# Side-chain substitutions in a minibinder against a Cellulomonas protein

The target is a polyketide cyclase/dehydrase/lipid transport protein from *Cellulomonas*.

Target sequence: MTKPAQTRASLSVGTALPVSRVADLAAKAASSVDDPAGRIRVEARSLNAVSLSVRDHIEGNELLRFDVLIDRALGRTNSRTMITTFTVKGGVSALMPPAKRKVVAFSAYETYMDWFVSGIVGEDPAALVTLVSGE

Starting binder: SSKFSDESRAQFLGIIETFYPEIAAHPYFAEFKDYLWERVAAKAERENPGGPPNTVRINLSDEDVERFLEEFLREKGLLQ

This is the structural model for those sequences.
Amino acid sequence: MTKPAQTRASLSVGTALPVSRVADLAAKAASSVDDPAGRIRVEARSLNAVSLSVRDHIEGNELLRFDVLIDRALGRTNSRTMITTFTVKGGVSALMPPAKRKVVAFSAYETYMDWFVSGIVGEDPAALVTLVSGE
Amino acid sequence: SSKFSDESRAQFLGIIETFYPEIAAHPYFAEFKDYLWERVAAKAERENPGGPPNTVRINLSDEDVERFLEEFLREKGLLQ
């Protein structure tokens, strides 16, 4: 079965900022998201990744998990967001062809990507940004 | 030719290679990625004509990717 197209939504950033600062900004962006579905929690952090989840407001159940993957090459820090664990919405959405089905809490992920970009561009206005919003 | 840099092209194609691995494995991928980038860059410029050259925003549906692939294969003579 094909995954929902929304799981392909991804943000790539190329920046002069160091890896540690990009990771800090990725973690900081989580606290800026105000979404009806839930809050974003930083679940884990390593040298090359920040792992995040959207947790529902009521019981803190994980609705969505995504990573910010970070590497450095040729004096540039590169990062890419990727959904790693998702739930497909029930109801009318579940009756759609697999690619058209909707991901629970996807709006929180979209808002997160916007805040992350804002943080990067605020410190490096020359950062190169590509956002693919898969539909 | 587009206003976007070679780095922006690499960012976009990295996303494609990550999320469409079956396409990335195809023998014609090297040529298809140039075809795809040309179409996507043009689409991004049409949809955001005042946008900054360091930012590519694209709403790329599965239908768009399938259409571009079909068009490319027809141009190569690989579809009847």

All structures and binding outcomes here are computer predictions, not measurements.

## 1. Phenylalanine in place of Leu60

Phenylalanine in place of Leu60, on the binder's strand, is predicted to be damaging relative to the start. Leucine only grazes the target, whereas the ring meets target Arg8 and Val132. However, binder Phe12 leaves Val132, and binder Gln11 and Thr18 lose hydrogen bonds, suggesting that the bulk displaces the first helix. The start remains the running best.

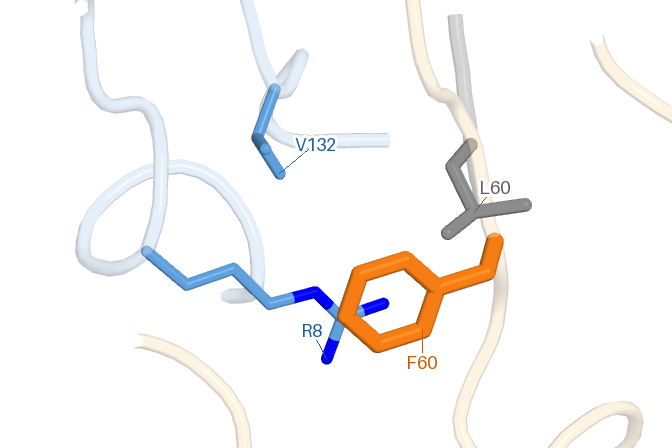
Phenylalanine (orange) in place of Leu60 (gray), with target Arg8 and Val132 in blue. Only one of the repeated predictions is pictured each time, with dashes for its possible hydrogen bonds; some don't hold up in repeat predictions, and the text doesn't count them.

## 2. Lysine in place of Gly14

With lysine in place of Gly14, in the binder's first helix, the mutant ranks lower. Glycine sits just within reach of target Arg80. Lysine finds no lasting partner, and binder Thr18 loses its hydrogen bond to that arginine. A long, positive side chain may be unwelcome beside another positive charge.

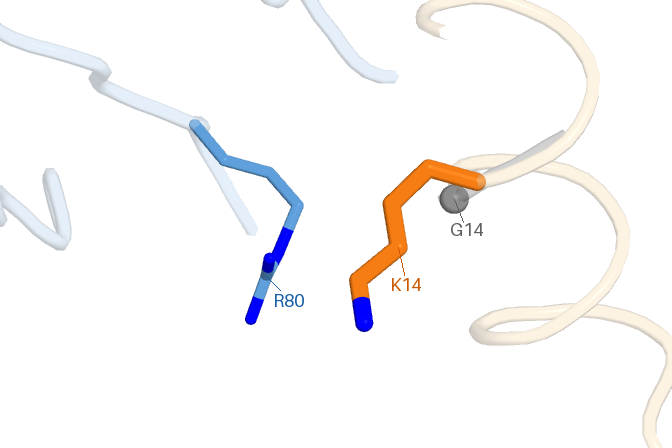
Lysine in place of Gly14, with target Arg80.

## 3. Alanine in place of Tyr20

Alanine in place of Tyr20, in a binder loop, is predicted to be tolerated. The ring's contact with target Arg8 disappears, while binder Ile15 shifts from target Ser10 to Ser12 and Thr130. The ring seems dispensable, but with no gain the substitution is set aside.

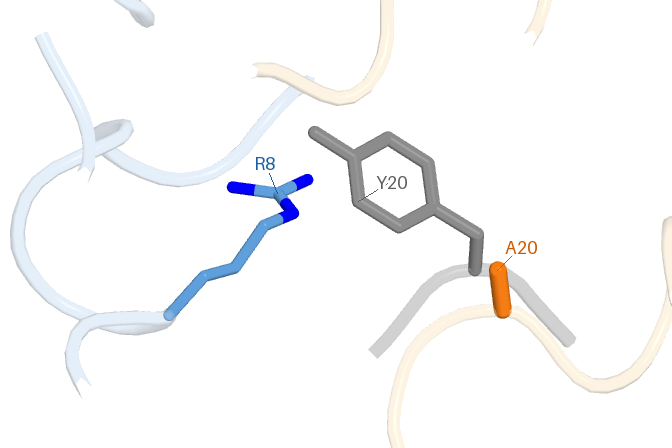
Alanine in place of Tyr20, with target Arg8.

## 4. Serine in place of Glu7

Serine in place of Glu7, in the binder's first helix, is expected to reduce affinity sharply. Glutamate forms a salt bridge with target Arg76 and rests against target Leu128. Serine keeps neither contact, probably because it is short and uncharged, and binder Gln11 loses its hydrogen bond to the backbone of target Thr130.

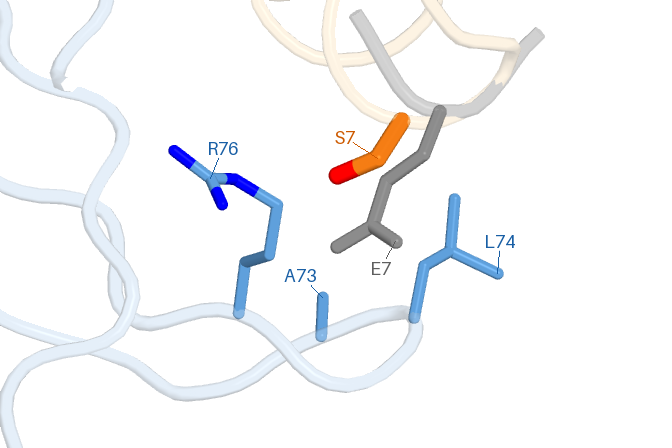
Serine in place of Glu7, with the old binder laid onto the new pose beside target Ala73, Leu74 and Arg76.

## 5. Valine in place of Arg57

The mutant with valine in place of Arg57 ranks lower. On the binder's strand, arginine lies against target Leu131, which valine hardly reaches. Although valine generally suits strands, this position appears to benefit from a longer side chain.

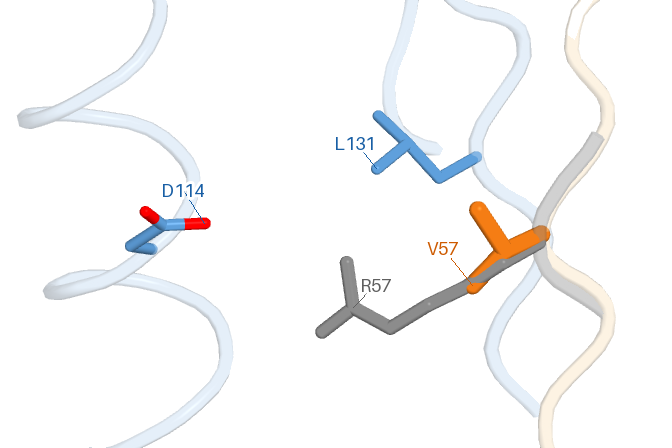
Valine in place of Arg57, with target Asp114 and Leu131.

## 6. Leucine in place of Glu7

Leucine in place of binder Glu7 is predicted to be severely damaging. The mutant cannot be placed reliably on the target, so there are no new contacts to interpret. Leucine cannot reproduce glutamate's pairing with target Arg76, though that may be only part of the cause.

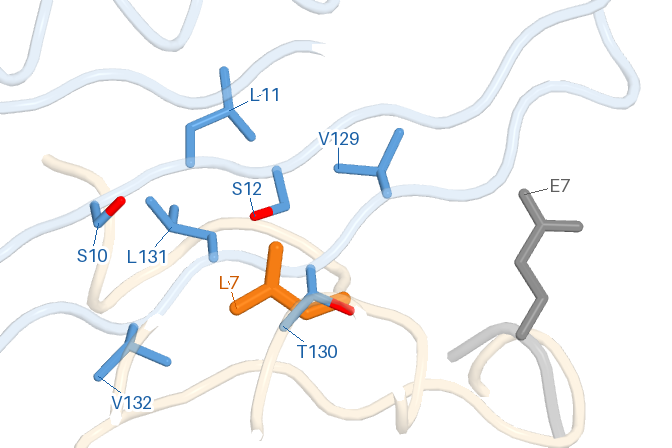
Leucine in place of Glu7, laid onto the earlier design's pose, with target Ser10 to Ser12 and Val129 to Val132.

## 7. Histidine in place of Glu7

Histidine in place of binder Glu7 is expected to reduce affinity. The ring retains contact with target Leu128 and reaches target Ser12, Val13 and Gly14, hydrogen bonding to the glycine's backbone. Yet the salt bridge goes, as do binder Gln11's hydrogen bonds to target Leu128 and Thr130. The new contacts apparently fail to repay those losses, and glutamate stays.

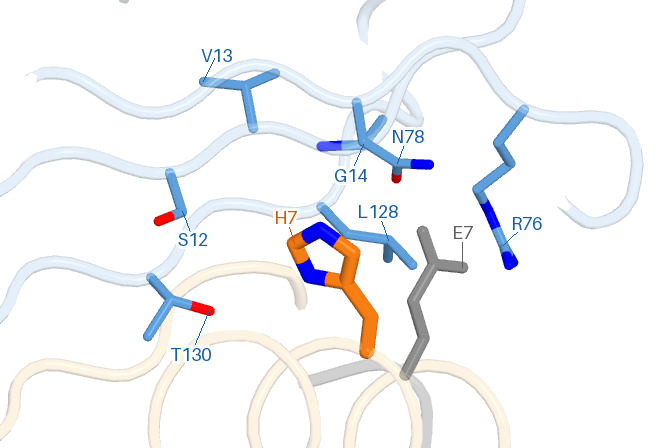
Histidine in place of Glu7, with target Ser12, Val13, Gly14, Arg76 and Leu128.

## 8. Glutamine in place of Phe19

Glutamine in place of Phe19, at the end of the binder's first helix, is expected to enhance affinity greatly. Phenylalanine lies against target Arg8, Ser10 and Met82. Glutamine gives up the methionine but hydrogen bonds to the backbone of target Thr7 and Arg8, and binder Glu22 gains a salt bridge with Arg8. An amide probably suits this polar patch because it satisfies backbone groups that a phenyl ring can only cover. This mutant becomes the running best.

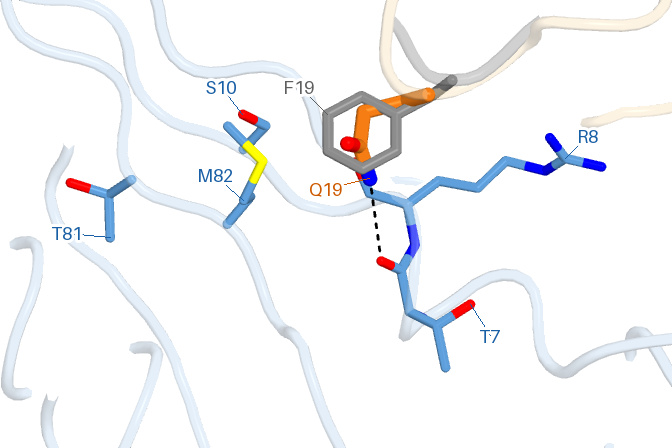
Glutamine in place of Phe19, with target Thr7, Arg8, Ser10 and Met82.

## 9. Isoleucine in place of Thr55

Isoleucine in place of Thr55, on the binder's strand, is predicted to be advantageous. Both residues touch target Val129, and binder Val56 now regains a contact with target Thr130. Isoleucine keeps threonine's strand-friendly branching while offering a wholly nonpolar surface, plausibly a better match for valine. The substitution is carried forward with Gln19.

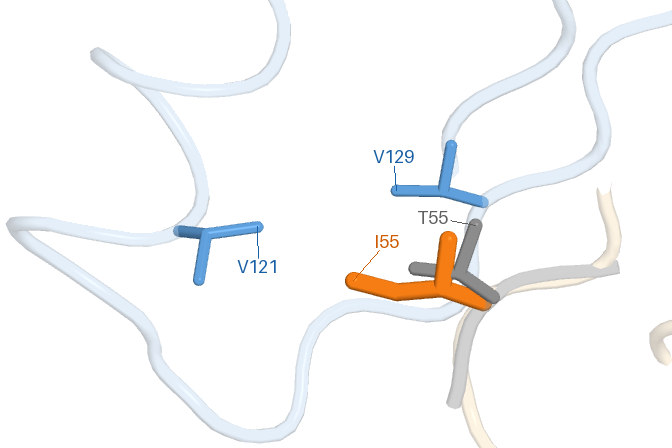
Isoleucine in place of Thr55, with target Val121 and Val129.

## 10. Valine in place of Ile58

With valine in place of binder Ile58, the mutant ranks higher and becomes the running best. The backbone pairing with target Leu131 and Ser133 persists, as does contact with target Val132. The smaller side chain may let the first helix settle closer: binder Phe12 and Ile15 now reach target Thr130, and Ile15 also meets target Ser12. Binder Glu7 loses its salt bridge with target Arg76, so that pairing is apparently not essential.

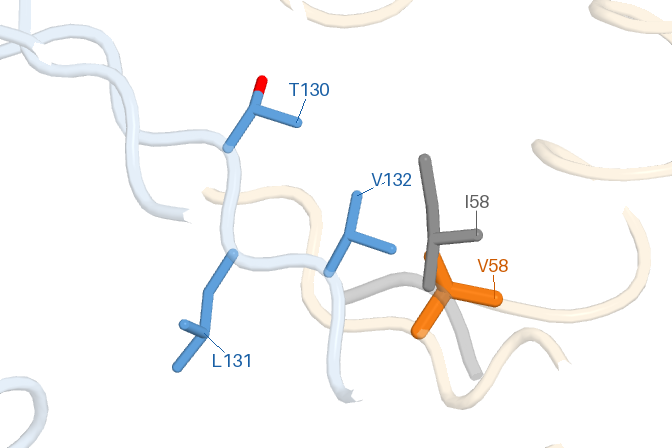
Valine in place of Ile58, with target Thr130, Leu131 and Val132.

## 11. Leucine in place of Val56

Leucine in place of binder Val56 is predicted to be highly damaging. Local contacts do not explain this, since both residues pair with the backbone of target Val129 and Leu131 and touch target Thr130. Farther away, binder Thr18 loses target Met82, and binder Gln19 loses target Thr7 and Ser10. Leucine's different shape may shift the helix.

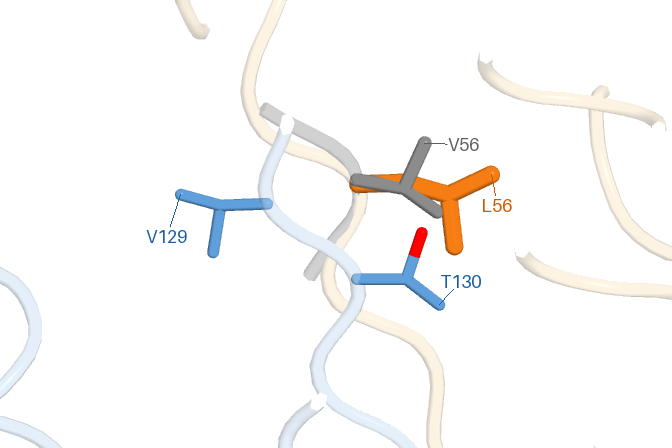
Leucine in place of Val56, with target Val129 and Thr130.

## 12. Glutamine in place of Tyr20

Glutamine in place of binder Tyr20 leaves the ranking about level and is not kept. Either side chain leans on target Arg8. Together with the alanine mutant, this suggests that the loop position has little need for an aromatic ring.

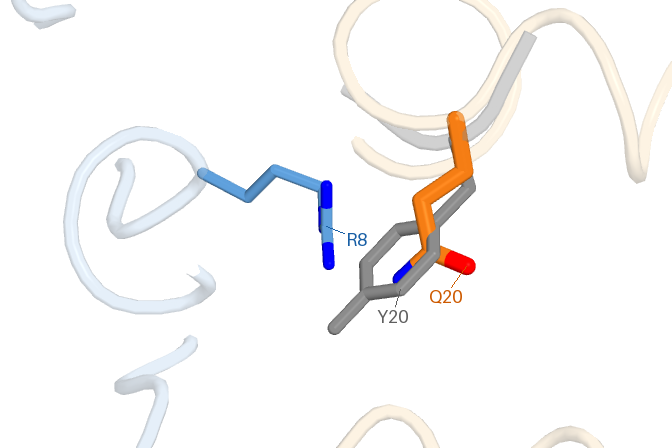
Glutamine in place of Tyr20, with target Arg8.

## 13. Glutamate in place of Asp62

Glutamate in place of Asp62, in the binder's fourth helix, is predicted to be tolerated, with no gain. The salt bridge with target Arg8 survives, although aspartate's close packing against it does not. Charge may matter more than length here. The running best keeps aspartate.

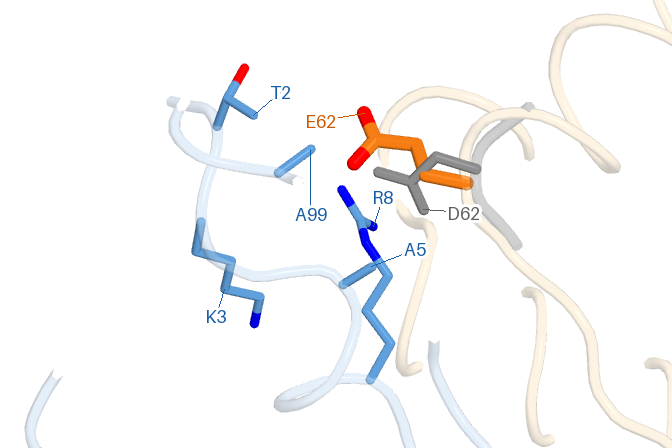
Glutamate in place of Asp62, with target Thr2, Lys3, Ala5, Arg8 and Ala99.

## 14. Arginine in place of Ile15

The mutant with arginine in place of binder Ile15 ranks far lower. From the first helix, isoleucine nestles among target Ser10, Ser12, Arg80, Thr130 and Val132. Arginine hydrogen bonds to target Ser10 and the Arg8 backbone, but of the packing keeps only Val132. Binder Phe12 and Thr18 also lose contacts. New hydrogen bonds seem a poor exchange for a compact nonpolar fit.

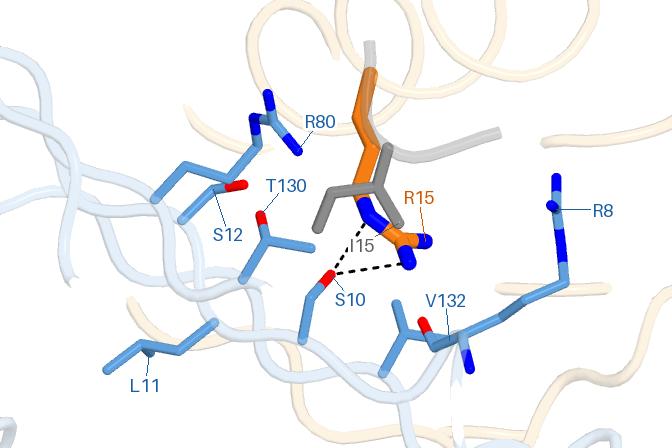
Arginine in place of Ile15, with target Arg8, Ser10, Ser12, Arg80, Thr130 and Val132.

## 15. Threonine in place of Ser61

Threonine in place of Ser61, in a binder loop, is expected to leave affinity about unchanged. Serine brushes target Glu135, and threonine makes fuller contact. Touching the end of the target chain, which may be mobile, seems to add little, and serine stays.

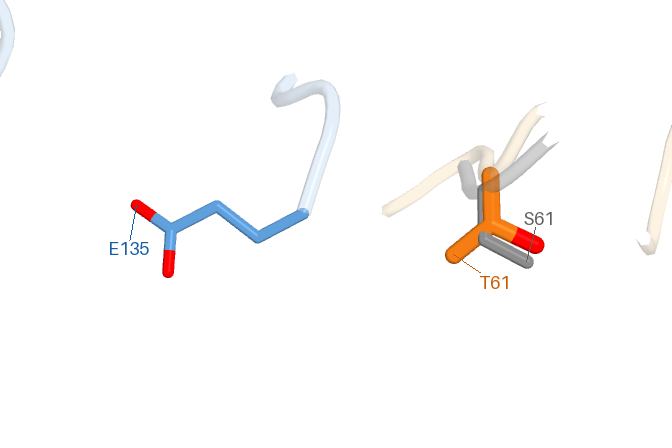
Threonine in place of Ser61, with target Glu135.

## 16. Histidine in place of Gln11

Histidine in place of Gln11, in the binder's first helix, is predicted to be damaging. It preserves the hydrogen bond to the side chain of target Thr130 but loses those to the backbone of target Leu128 and Thr130. Binder Phe12 and Ile15 also leave target Val132. The ring probably cannot match the geometry of glutamine's flexible amide.

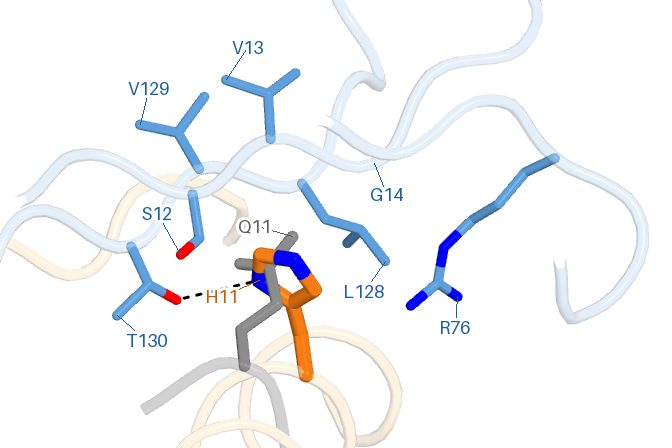
Histidine in place of Gln11, with target Ser12, Val13, Leu128, Val129 and Thr130.

## 17. Tyrosine in place of Ser8

Tyrosine in place of Ser8, in the binder's first helix, is expected to reduce affinity greatly. Serine only skims target Leu128 and Thr130. Tyrosine presses against Leu128, and binder Glu7 recovers its salt bridge, but binder Phe12 and Ile15 lose target Thr130, and binder Gln19 loses its bond to target Thr7. The large ring may wedge the helix away.

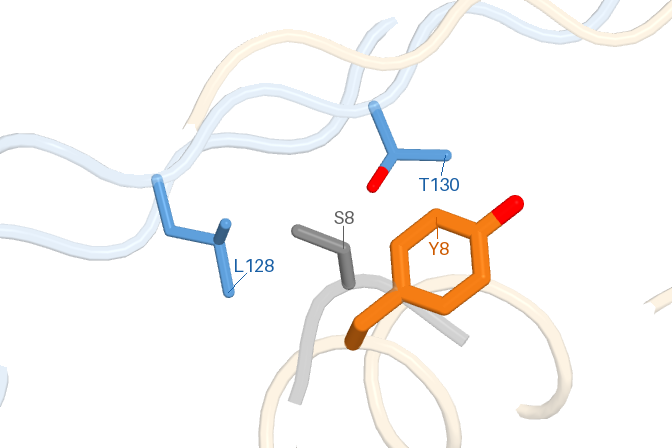
Tyrosine in place of Ser8, with target Leu128 and Thr130.

## 18. Alanine in place of Ser8

With alanine in place of binder Ser8, the mutant ranks about level with the running best and is not kept. Alanine makes the same glancing contact with target Leu128 and Thr130. Set beside tyrosine, it suggests that small size matters more here than a hydroxyl group.

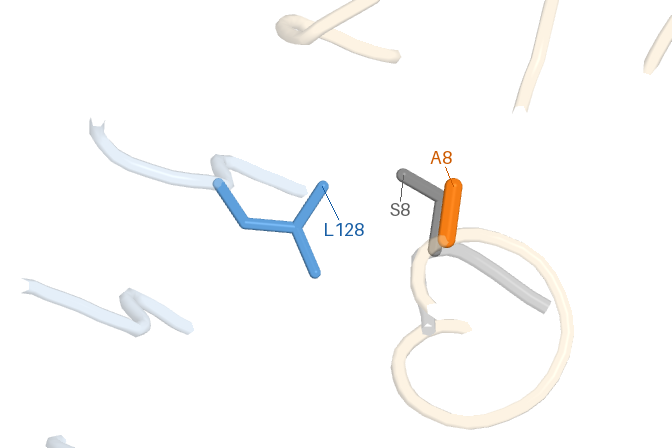
Alanine in place of Ser8, with target Leu128.

## What the target wants from a binder

The overall best is mutant 10, which ranks far higher than the start and has a confidently predicted interface. It carries glutamine in place of Phe19, isoleucine in place of Thr55 and valine in place of Ile58.

Final binder: SSKFSDESRAQFLGIIETQYPEIAAHPYFAEFKDYLWERVAAKAERENPGGPPNIVRVNLSDEDVERFLEEFLREKGLLQ

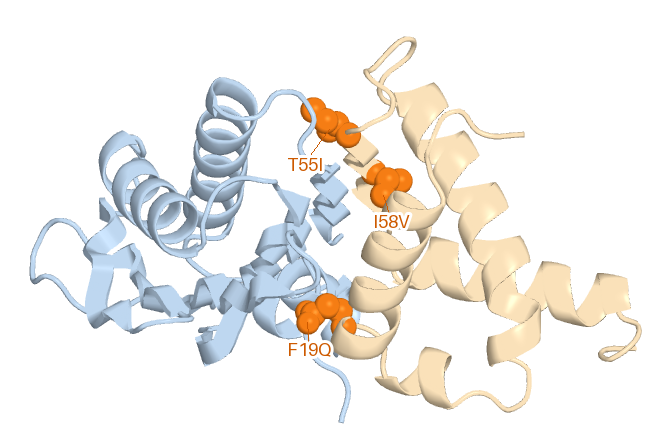
The final complex, with the target pale blue, the binder pale orange and the side chains that differ from the start as orange spheres.

The predictions favor a binder strand that pairs with the target backbone from Val129 to Ser133. Along that binder strand, they prefer nonpolar isoleucine at 55, compact valines at 56 and 58, and leucine over phenylalanine at 60. They also favor the long Arg57, which in the final model touches target Leu131 and forms a salt bridge with target Asp114.

On the binder's first helix, they favor glutamate at 7, a small residue at 8, isoleucine at 15, and glutamines at 11 and 19 that hydrogen bond to the target backbone. Binder Glu22 and Asp62 complement target Arg8, and binder Glu63 pairs with target Lys100, though the need for these charges is untested. Binder positions 20, 61 and 62 accept the substitutions tried.

The predictions disfavor long, positive side chains at binder positions 14 and 15, and extra bulk at 8, 56 and 60. A new contact at one position seems to be of little use when it costs the first helix its fit elsewhere.